Replacements in a minibinder against a BolA family transcriptional regulator

The target is a BolA family transcriptional regulator from Pseudomonadota.

Target sequence: MDDLTAIENRLRAAFAPESLLLTDDTAAHAGHQGEARGRGHYMLTIVSRRFHGRAMLARHRLVYEALGKMMGEEIHSLRIEALTPEEL

Starting binder sequence: MPKVYIYVDVKDMDELFDKLEEKLKELNASKVRVGEIEMVSDTELEVRIVYYSEVLKEEYELVAYVRFVN

Computed backbone of the complex, before any changes:
Amino acid sequence: MDDLTAIENRLRAAFAPESLLLTDDTAAHAGHQGEARGRGHYMLTIVSRRFHGRAMLARHRLVYEALGKMMGEEIHSLRIEALTPEEL
Amino acid sequence: MPKVYIYVDVKDMDELFDKLEEKLKELNASKVRVGEIEMVSDTELEVRIVYYSEVLKEEYELVAYVRFVN
Repeated sequence: MDDLTAIENRLRAAFAPESLLLTDDTAAHAGHQGEARGRGHYMLTIVSRRFHGRAMLARHRLVYEALGKMMGEEIHSLRIEALTPEEL
Repeated sequence: MPKVYIYVDVKDMDELFDKLEEKLKELNASKVRVGEIEMVSDTELEVRIVYYSEVLKEEYELVAYVRFVN
């Protein structure tokens, strides 16, 4: 199971999200960025009713708690957009 | 973008988030967006948070250098 799938599975289990998009941070890739960049740089957009009533920092806290040890092992850096369905 | 730097020792992620919330309140921060959290080593991480200072009326970046202790 690759790292992206493992991370997605963990997040789906924790948040039952209405929407989940997890991508490698190579989206701005233009050939010259394809080598030797650190691995495990992810951008996450996650939409879940479980974020309702929580300020943005608290939402990030919940995500990092769900990821546990994956921070520092599979994930070197993570950028998160955590929203409720009503905020779309 | 002007920056504010803090250095914190914490025992776990719970304490980290507690201290970040406390600091952001102290800074009169609004419109908080957490950027990247990056593992620098097995026991150190860097957190970048963009916020709007309600006192100074401009955006700032809080850069927290974090060490896990205990």

Every structure and binding effect described here is computed, and none is measured.

Does E21D hurt or help the binder's predicted binding to the target? Neither, so the starting design remains the current lead. In the binder's first helix, E21 rests against target L57, while the shorter aspartate only grazes it. The charge is preserved, and the lost reach seems to matter little.

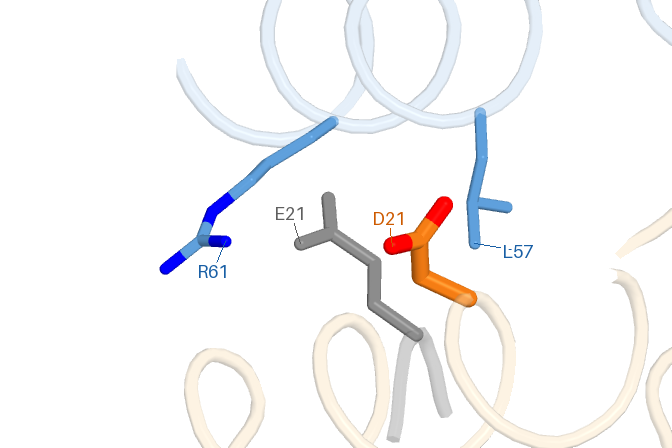
E21D beside target L57 and R61, with the old side chain gray, the new one orange and target residues blue. Here and below, any dashes link polar atoms that lie close in one sampled model; only those that persist from model to model count as bonds in the text.

Is D14Y bad news for predicted binding? No, it is neither good nor bad. Binder D14, in the same helix, makes a salt bridge and a backbone hydrogen bond with target R61, but lies near the negative charge of target E65. Tyrosine gives up those bonds and leans on E65, while binder F17 gains a backbone hydrogen bond to R61. Lost attraction and relieved repulsion may roughly cancel.

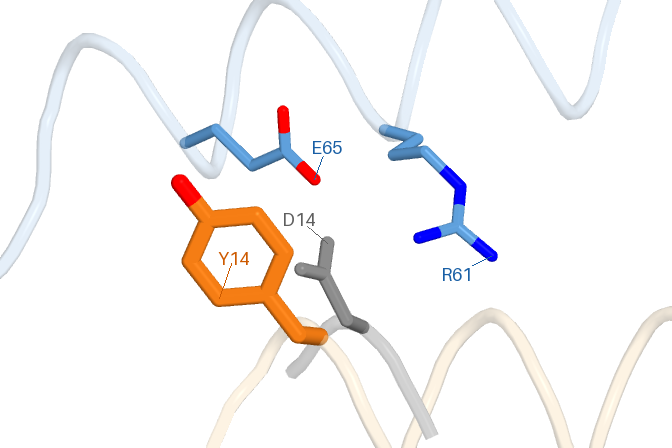
D14Y with target R61 and E65.

Which direction does computed binding move with M13V/F17D/D18E/E36M? Downward. In the current lead, binder F17 nestles among target L57, H60, R61 and Y64. Binder M13 also meets Y64, D18 pairs with R61, and E36 skims the target strand from S77 to R79. The candidate cannot be placed reliably on the target. Putting a charge where a phenyl ring was packed is a plausible cause, though the four replacements cannot be separated.

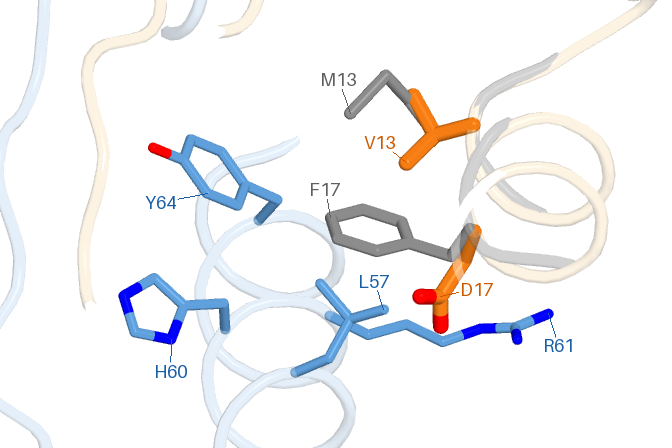
F17D and M13V laid onto the earlier design's pose, with target L57, H60, R61 and Y64.

Is M13K/D14E/E36H/I37F expected to let the binder engage the target more strongly? No, about as strongly. In the binder's second strand, F37 keeps isoleucine's contact with target Y64 and backbone bond to L78, and adds target H60 and I80. Binder H36 settles against target L78 and R79, and binder K13 reaches target E65 as well as Y64. Binder G35 gains a backbone bond to I80.

Against this, binder E14 loses aspartate's bonds to target R61, and binder E21 comes away from target L57. The strand's gains may offset the helix's losses.

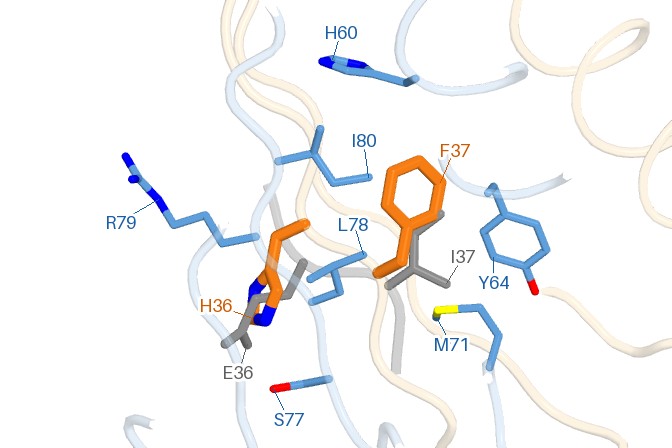
I37F and E36H with target H60, Y64, M71 and S77 through I80.

Is the binder predicted to be worse after D14W than the current lead is? Yes, it binds worse in the model. Where aspartate bonded to target R61, tryptophan leaves the complex without a dependable arrangement. Losing the salt bridge is unlikely to be the whole reason, since tyrosine loses it harmlessly. The larger double ring may be harder to accommodate.

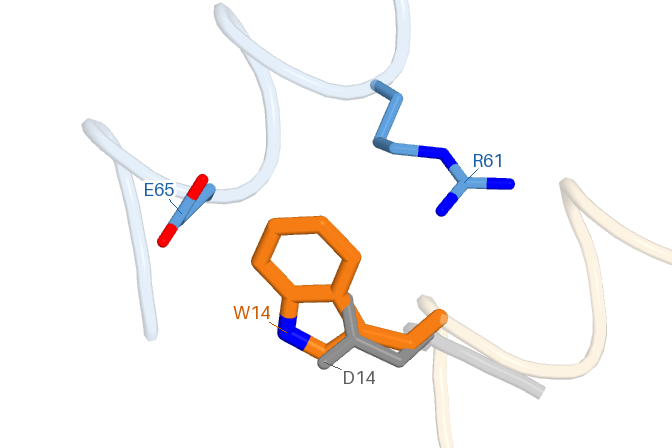
D14W with target R61 and E65.

If V34L were made, would you expect a stronger or weaker binder? Neither; it is comparable to before. Binder V34, in the second strand, touches target L57 and H60. Leucine lets go of L57, stays against H60 and adds a backbone hydrogen bond to it, apparently an even exchange.

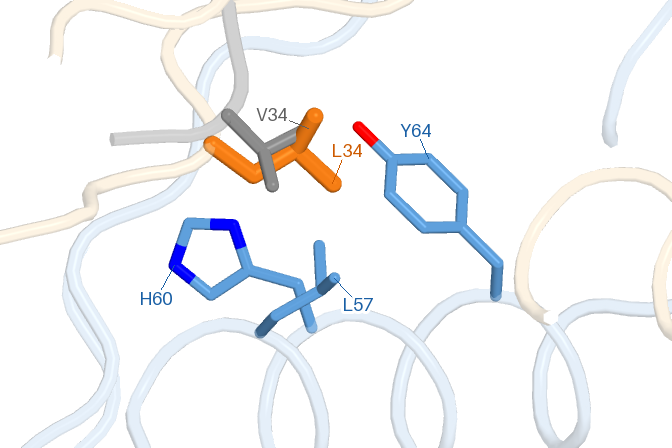
V34L with target L57, H60 and Y64.

Say whether I49V hurts or helps modelled binding. It does neither. Binder I49, in the third strand, only brushes target L57, and the smaller valine has no lasting contact with the target. There seems to be little here to lose.

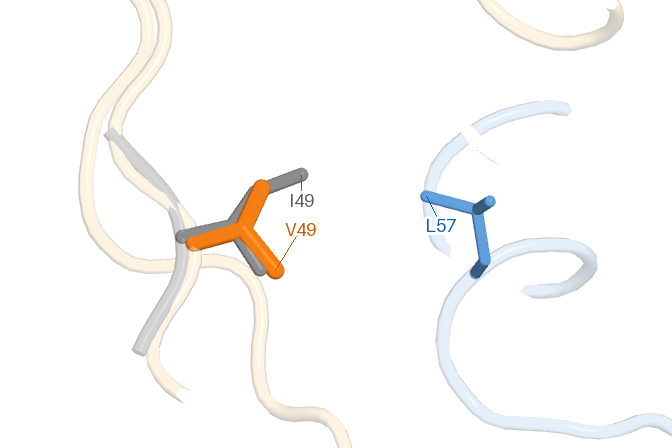
I49V with target L57.

Is L20W bad news for the binder's predicted affinity? Yes, it is bad news. Binder L20 extends from the first helix to target L57, a natural pairing of two aliphatic side chains. With tryptophan, no trustworthy bound structure emerges. A reasonable inference is that the space suits leucine but cannot take a broad, rigid ring.

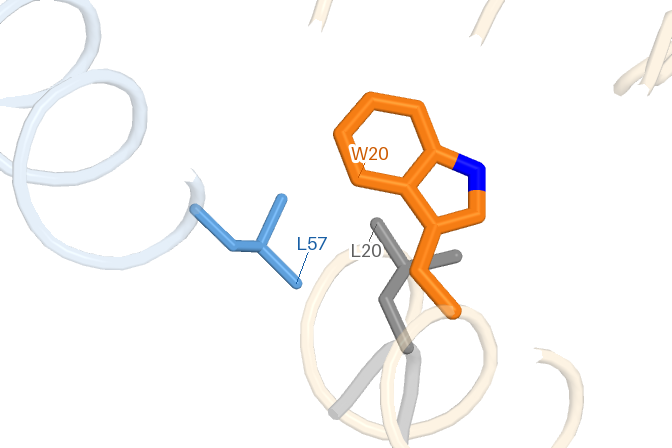
L20W with target L57.

Which way does predicted binding move with F17D/E21D/E36D/E38P? Steeply downward, and the candidate's position on the target becomes uncertain. The binder gives up the F17 ring that lay against the target helix. It also loses E38, which hydrogen-bonded to target H76 and touched S77, to a proline, a residue that generally disrupts strands. E21D alone is harmless, and both candidates carrying F17D fare poorly, but neither isolates that replacement.

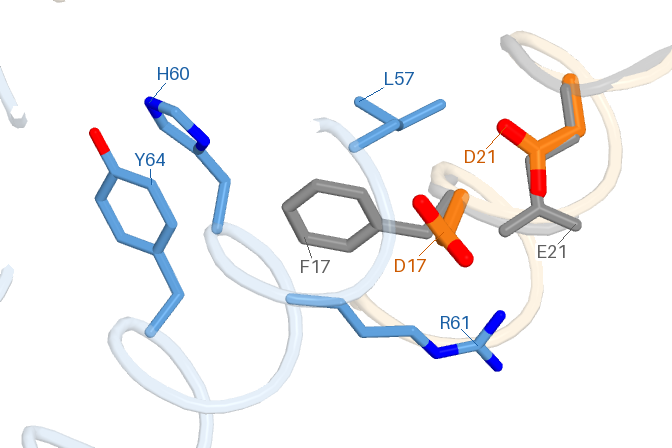
F17D and E21D laid onto the earlier design's pose, with target L57, H60, R61 and Y64.

Will D18Q/V34N/E36F/M39N let the modelled binder engage the target more strongly? No, about as strongly. Binder Q18 loses the salt bridge to target R61, and N34 loses valine's packing against target L57 and H60. Binder F36, however, lies against target S77 and R79, and binder G35 gains a backbone bond to target I80. Binder N39 trades methionine's contact with target M71 for hydrogen bonds to the backbone of target I75 and H76. The new contacts may compensate for the old.

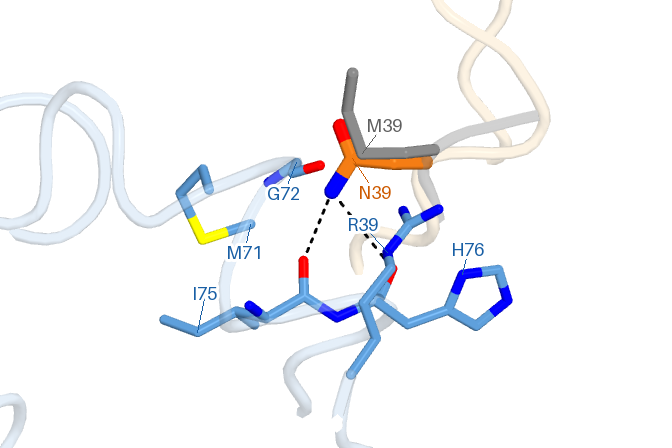
M39N with target M71, G72, I75 and H76.

Is the binder expected to be worse after R33D than the current lead is? No, it is predicted to bind far better, and this candidate becomes the current lead. Neither arginine nor aspartate at this second-strand position holds a steady contact with the target, so contacts do not explain the gain. One possibility is that removing a positive charge eases repulsion from nearby target R79.

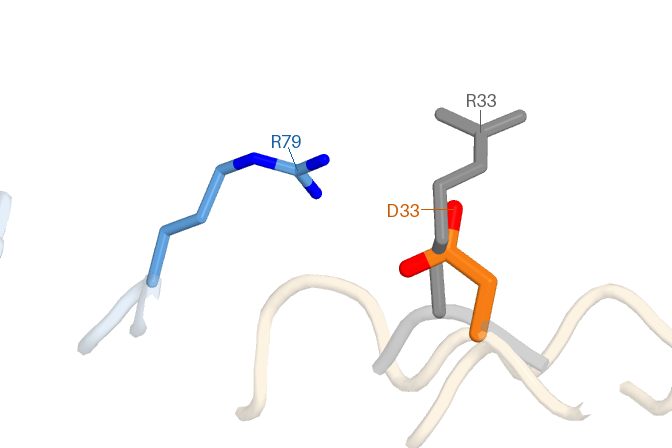
R33D with target R79.

If V50P were added to the R33D design, would you predict a stronger or weaker binder? Much weaker. Position 50, in the binder's third strand, has no persistent target contact before or after, yet binder L20 loses its hold on target L57. Proline restricts the backbone and lacks the amide hydrogen used in strand pairing, so it may distort the fold that supports the interface.

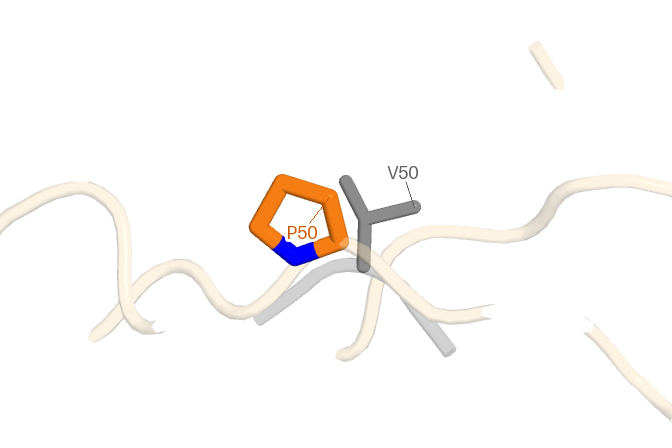
V50P, with no target residue near enough to draw.

Does K3R/G35L/M39N/Y60R hurt or help computed binding? It hurts greatly. Binder positions 3 and 60, in the first and fourth strands, stay out of steady contact with the target. Binder L35 merely grazes target R79, much as glycine did. Binder N39 again swaps contact with target M71 for bonds to the target loop's backbone, and binder E36 slips off target S77. These shifts do not readily explain so large a drop, particularly as M39N was tolerated in another combination. Replacing binder Y60 might unsettle the fold, but that is untested alone.

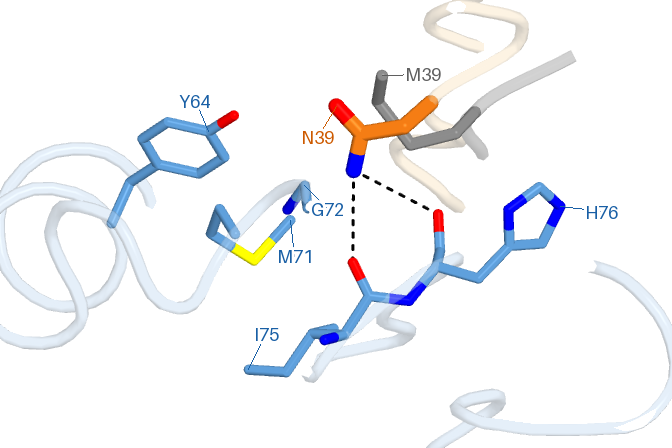
M39N with target Y64, M71, G72, I75 and H76.

Is K31R/D33I/G35L/M39Y bad news for predicted binding? No, it is good news, and all four replacements pass into the current lead. Where glycine only skimmed the target strand, binder L35 now presses on target H60 and pairs its backbone with target I80. Binder Y39 keeps methionine's contacts with target M71 and G72 and the backbone bond to H76. Binder R31 lightly touches target M56, as binder I33 does target I80 and E81.

The neighbors rearrange too: binder V32 gains target M56 and H60, binder V34 moves from target L57 and H60 to R79, and binder F17 leaves H60. Longer strand pairing with fresh nonpolar packing may account for the gain. No single replacement can take the credit, and G35L did not produce this arrangement in the previous candidate.

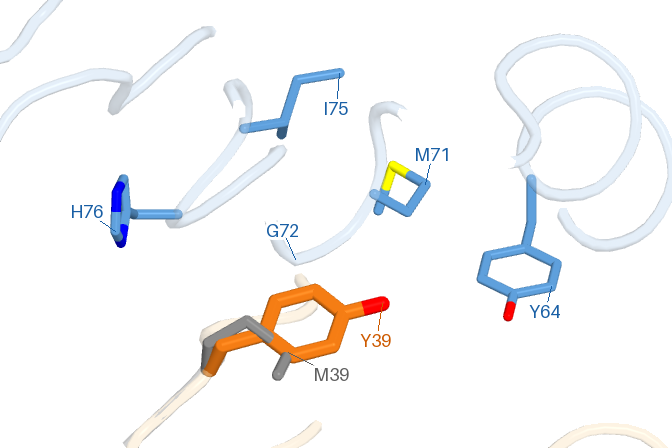
M39Y with target Y64, M71, G72, I75 and H76.

Which direction does modelled binding move with S30Q? Nowhere; it stays flat. Binder S30 sits in a loop and makes only glancing contact with target M56. Glutamine loses even that, which suggests that this side chain contributes little.

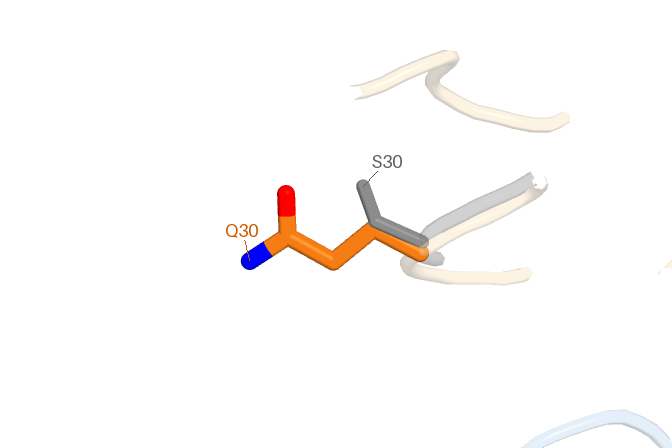
S30Q, with no target residue near enough to draw.

Is F17M/L35K/I37L/I49V predicted to let the binder engage the target more strongly? No, far less strongly. Binder K35 loses leucine's contact with target H60 and the backbone bond to I80. Binder V32 releases target M56 and H60, while binder V34 returns from target R79 to H60. Binder L37 shifts from target M71 to Y64, and V49 loses the packing on target L57 that isoleucine has in the current lead. Binder M17 still meets target R61 and Y64 and adds L57. The strand's new arrangement seems largely undone, perhaps because lysine suits the site poorly, although any of the four may contribute.

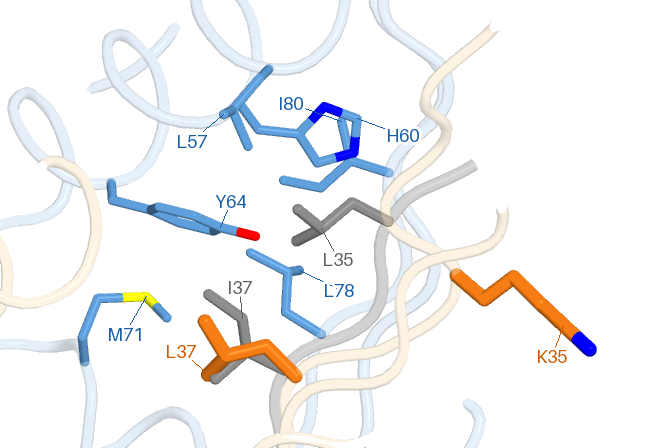
I37L and L35K with target L57, H60, Y64, M71, L78 and I80.

Is the binder computed to be worse after R31M than the current lead is? No, its predicted binding is about the same. Binder R31, in a loop, just brushes target M56, and methionine finds no stable partner. This suggests that the arginine is not what sustains the gain from K31R/D33I/G35L/M39Y.

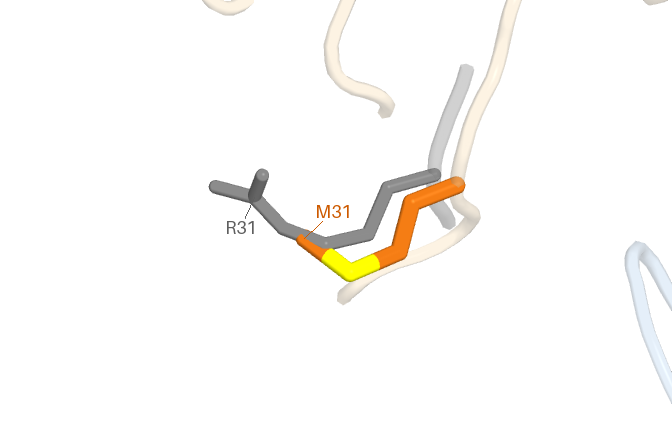
R31M, with no target residue near enough to draw.

If E21Y were made, would you expect the result to bind more strongly or more weakly? Neither; the prediction is comparable to before. Binder E21 lies against target L57, whereas tyrosine, despite its size, hardly meets it. As with aspartate earlier, loosening this contact appears to cost little.

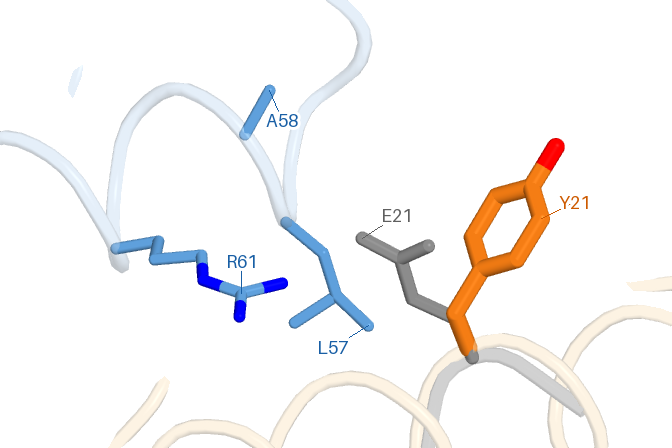
E21Y with target L57, A58 and R61.

Say whether F17W hurts or helps predicted binding. It does neither, and phenylalanine stays. Tryptophan keeps the contacts with target R61 and Y64 and adds H60, while binder D14 loses its backbone hydrogen bond to R61. Either aromatic ring seems able to cover this face of the target helix.

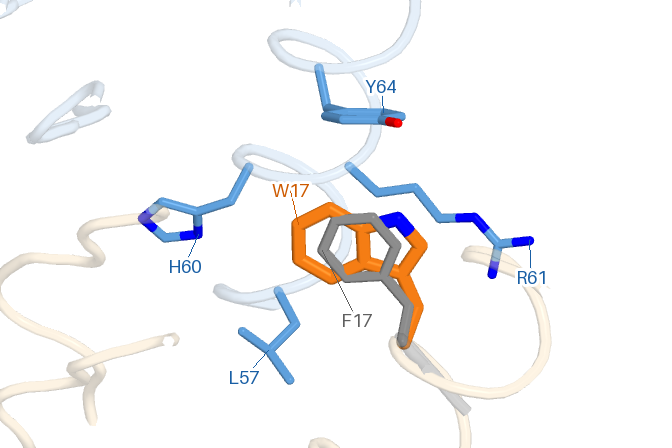
F17W with target L57, H60, R61 and Y64.

The best design overall carries K31R/R33I/G35L/M39Y relative to the start, with position 33 passing through aspartate on the way. It is predicted to bind far better than the starting design, and its interface is modelled with confidence.

Final binder sequence: MPKVYIYVDVKDMDELFDKLEEKLKELNASRVIVLEIEYVSDTELEVRIVYYSEVLKEEYELVAYVRFVN

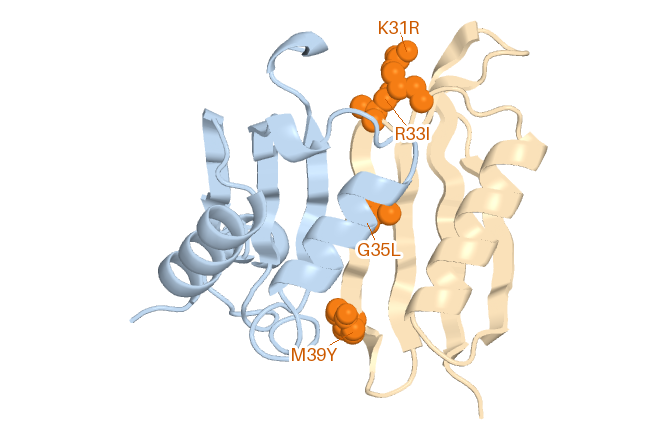
The whole final complex, with the target pale blue, the binder pale orange and side chains that differ from the start as orange spheres.

The predictions favor a binder whose second strand pairs with the target's backbone, joining binder positions 35, 37 and 39 to target I80, L78 and H76. Nonpolar or aromatic side chains accompany that pairing in the best design: L35 on target H60, I37 on target M71, and Y39 on target M71 and G72. Binder position 33 does better without arginine, and since both aspartate and isoleucine appear in improved designs, a negative charge does not seem necessary.

Against the target helix, the predictions favor an aromatic residue at binder position 17 to cover target R61 and Y64, with binder M13 also on Y64. Aliphatic binder residues L20, L24, V32 and I49 gather around target L57. Binder D14 and D18 supply acidic partners for R61, though each salt bridge is lost in some candidate without a net penalty. Binder positions 21, 30 and 31 tolerate the single replacements tried.

The predictions disfavor tryptophan at binder positions 14 and 20 and proline at 50. With less certainty, because these appear only in combinations, they also argue against aspartate at 17, lysine at 35, proline at 38 and arginine at 60 of the binder.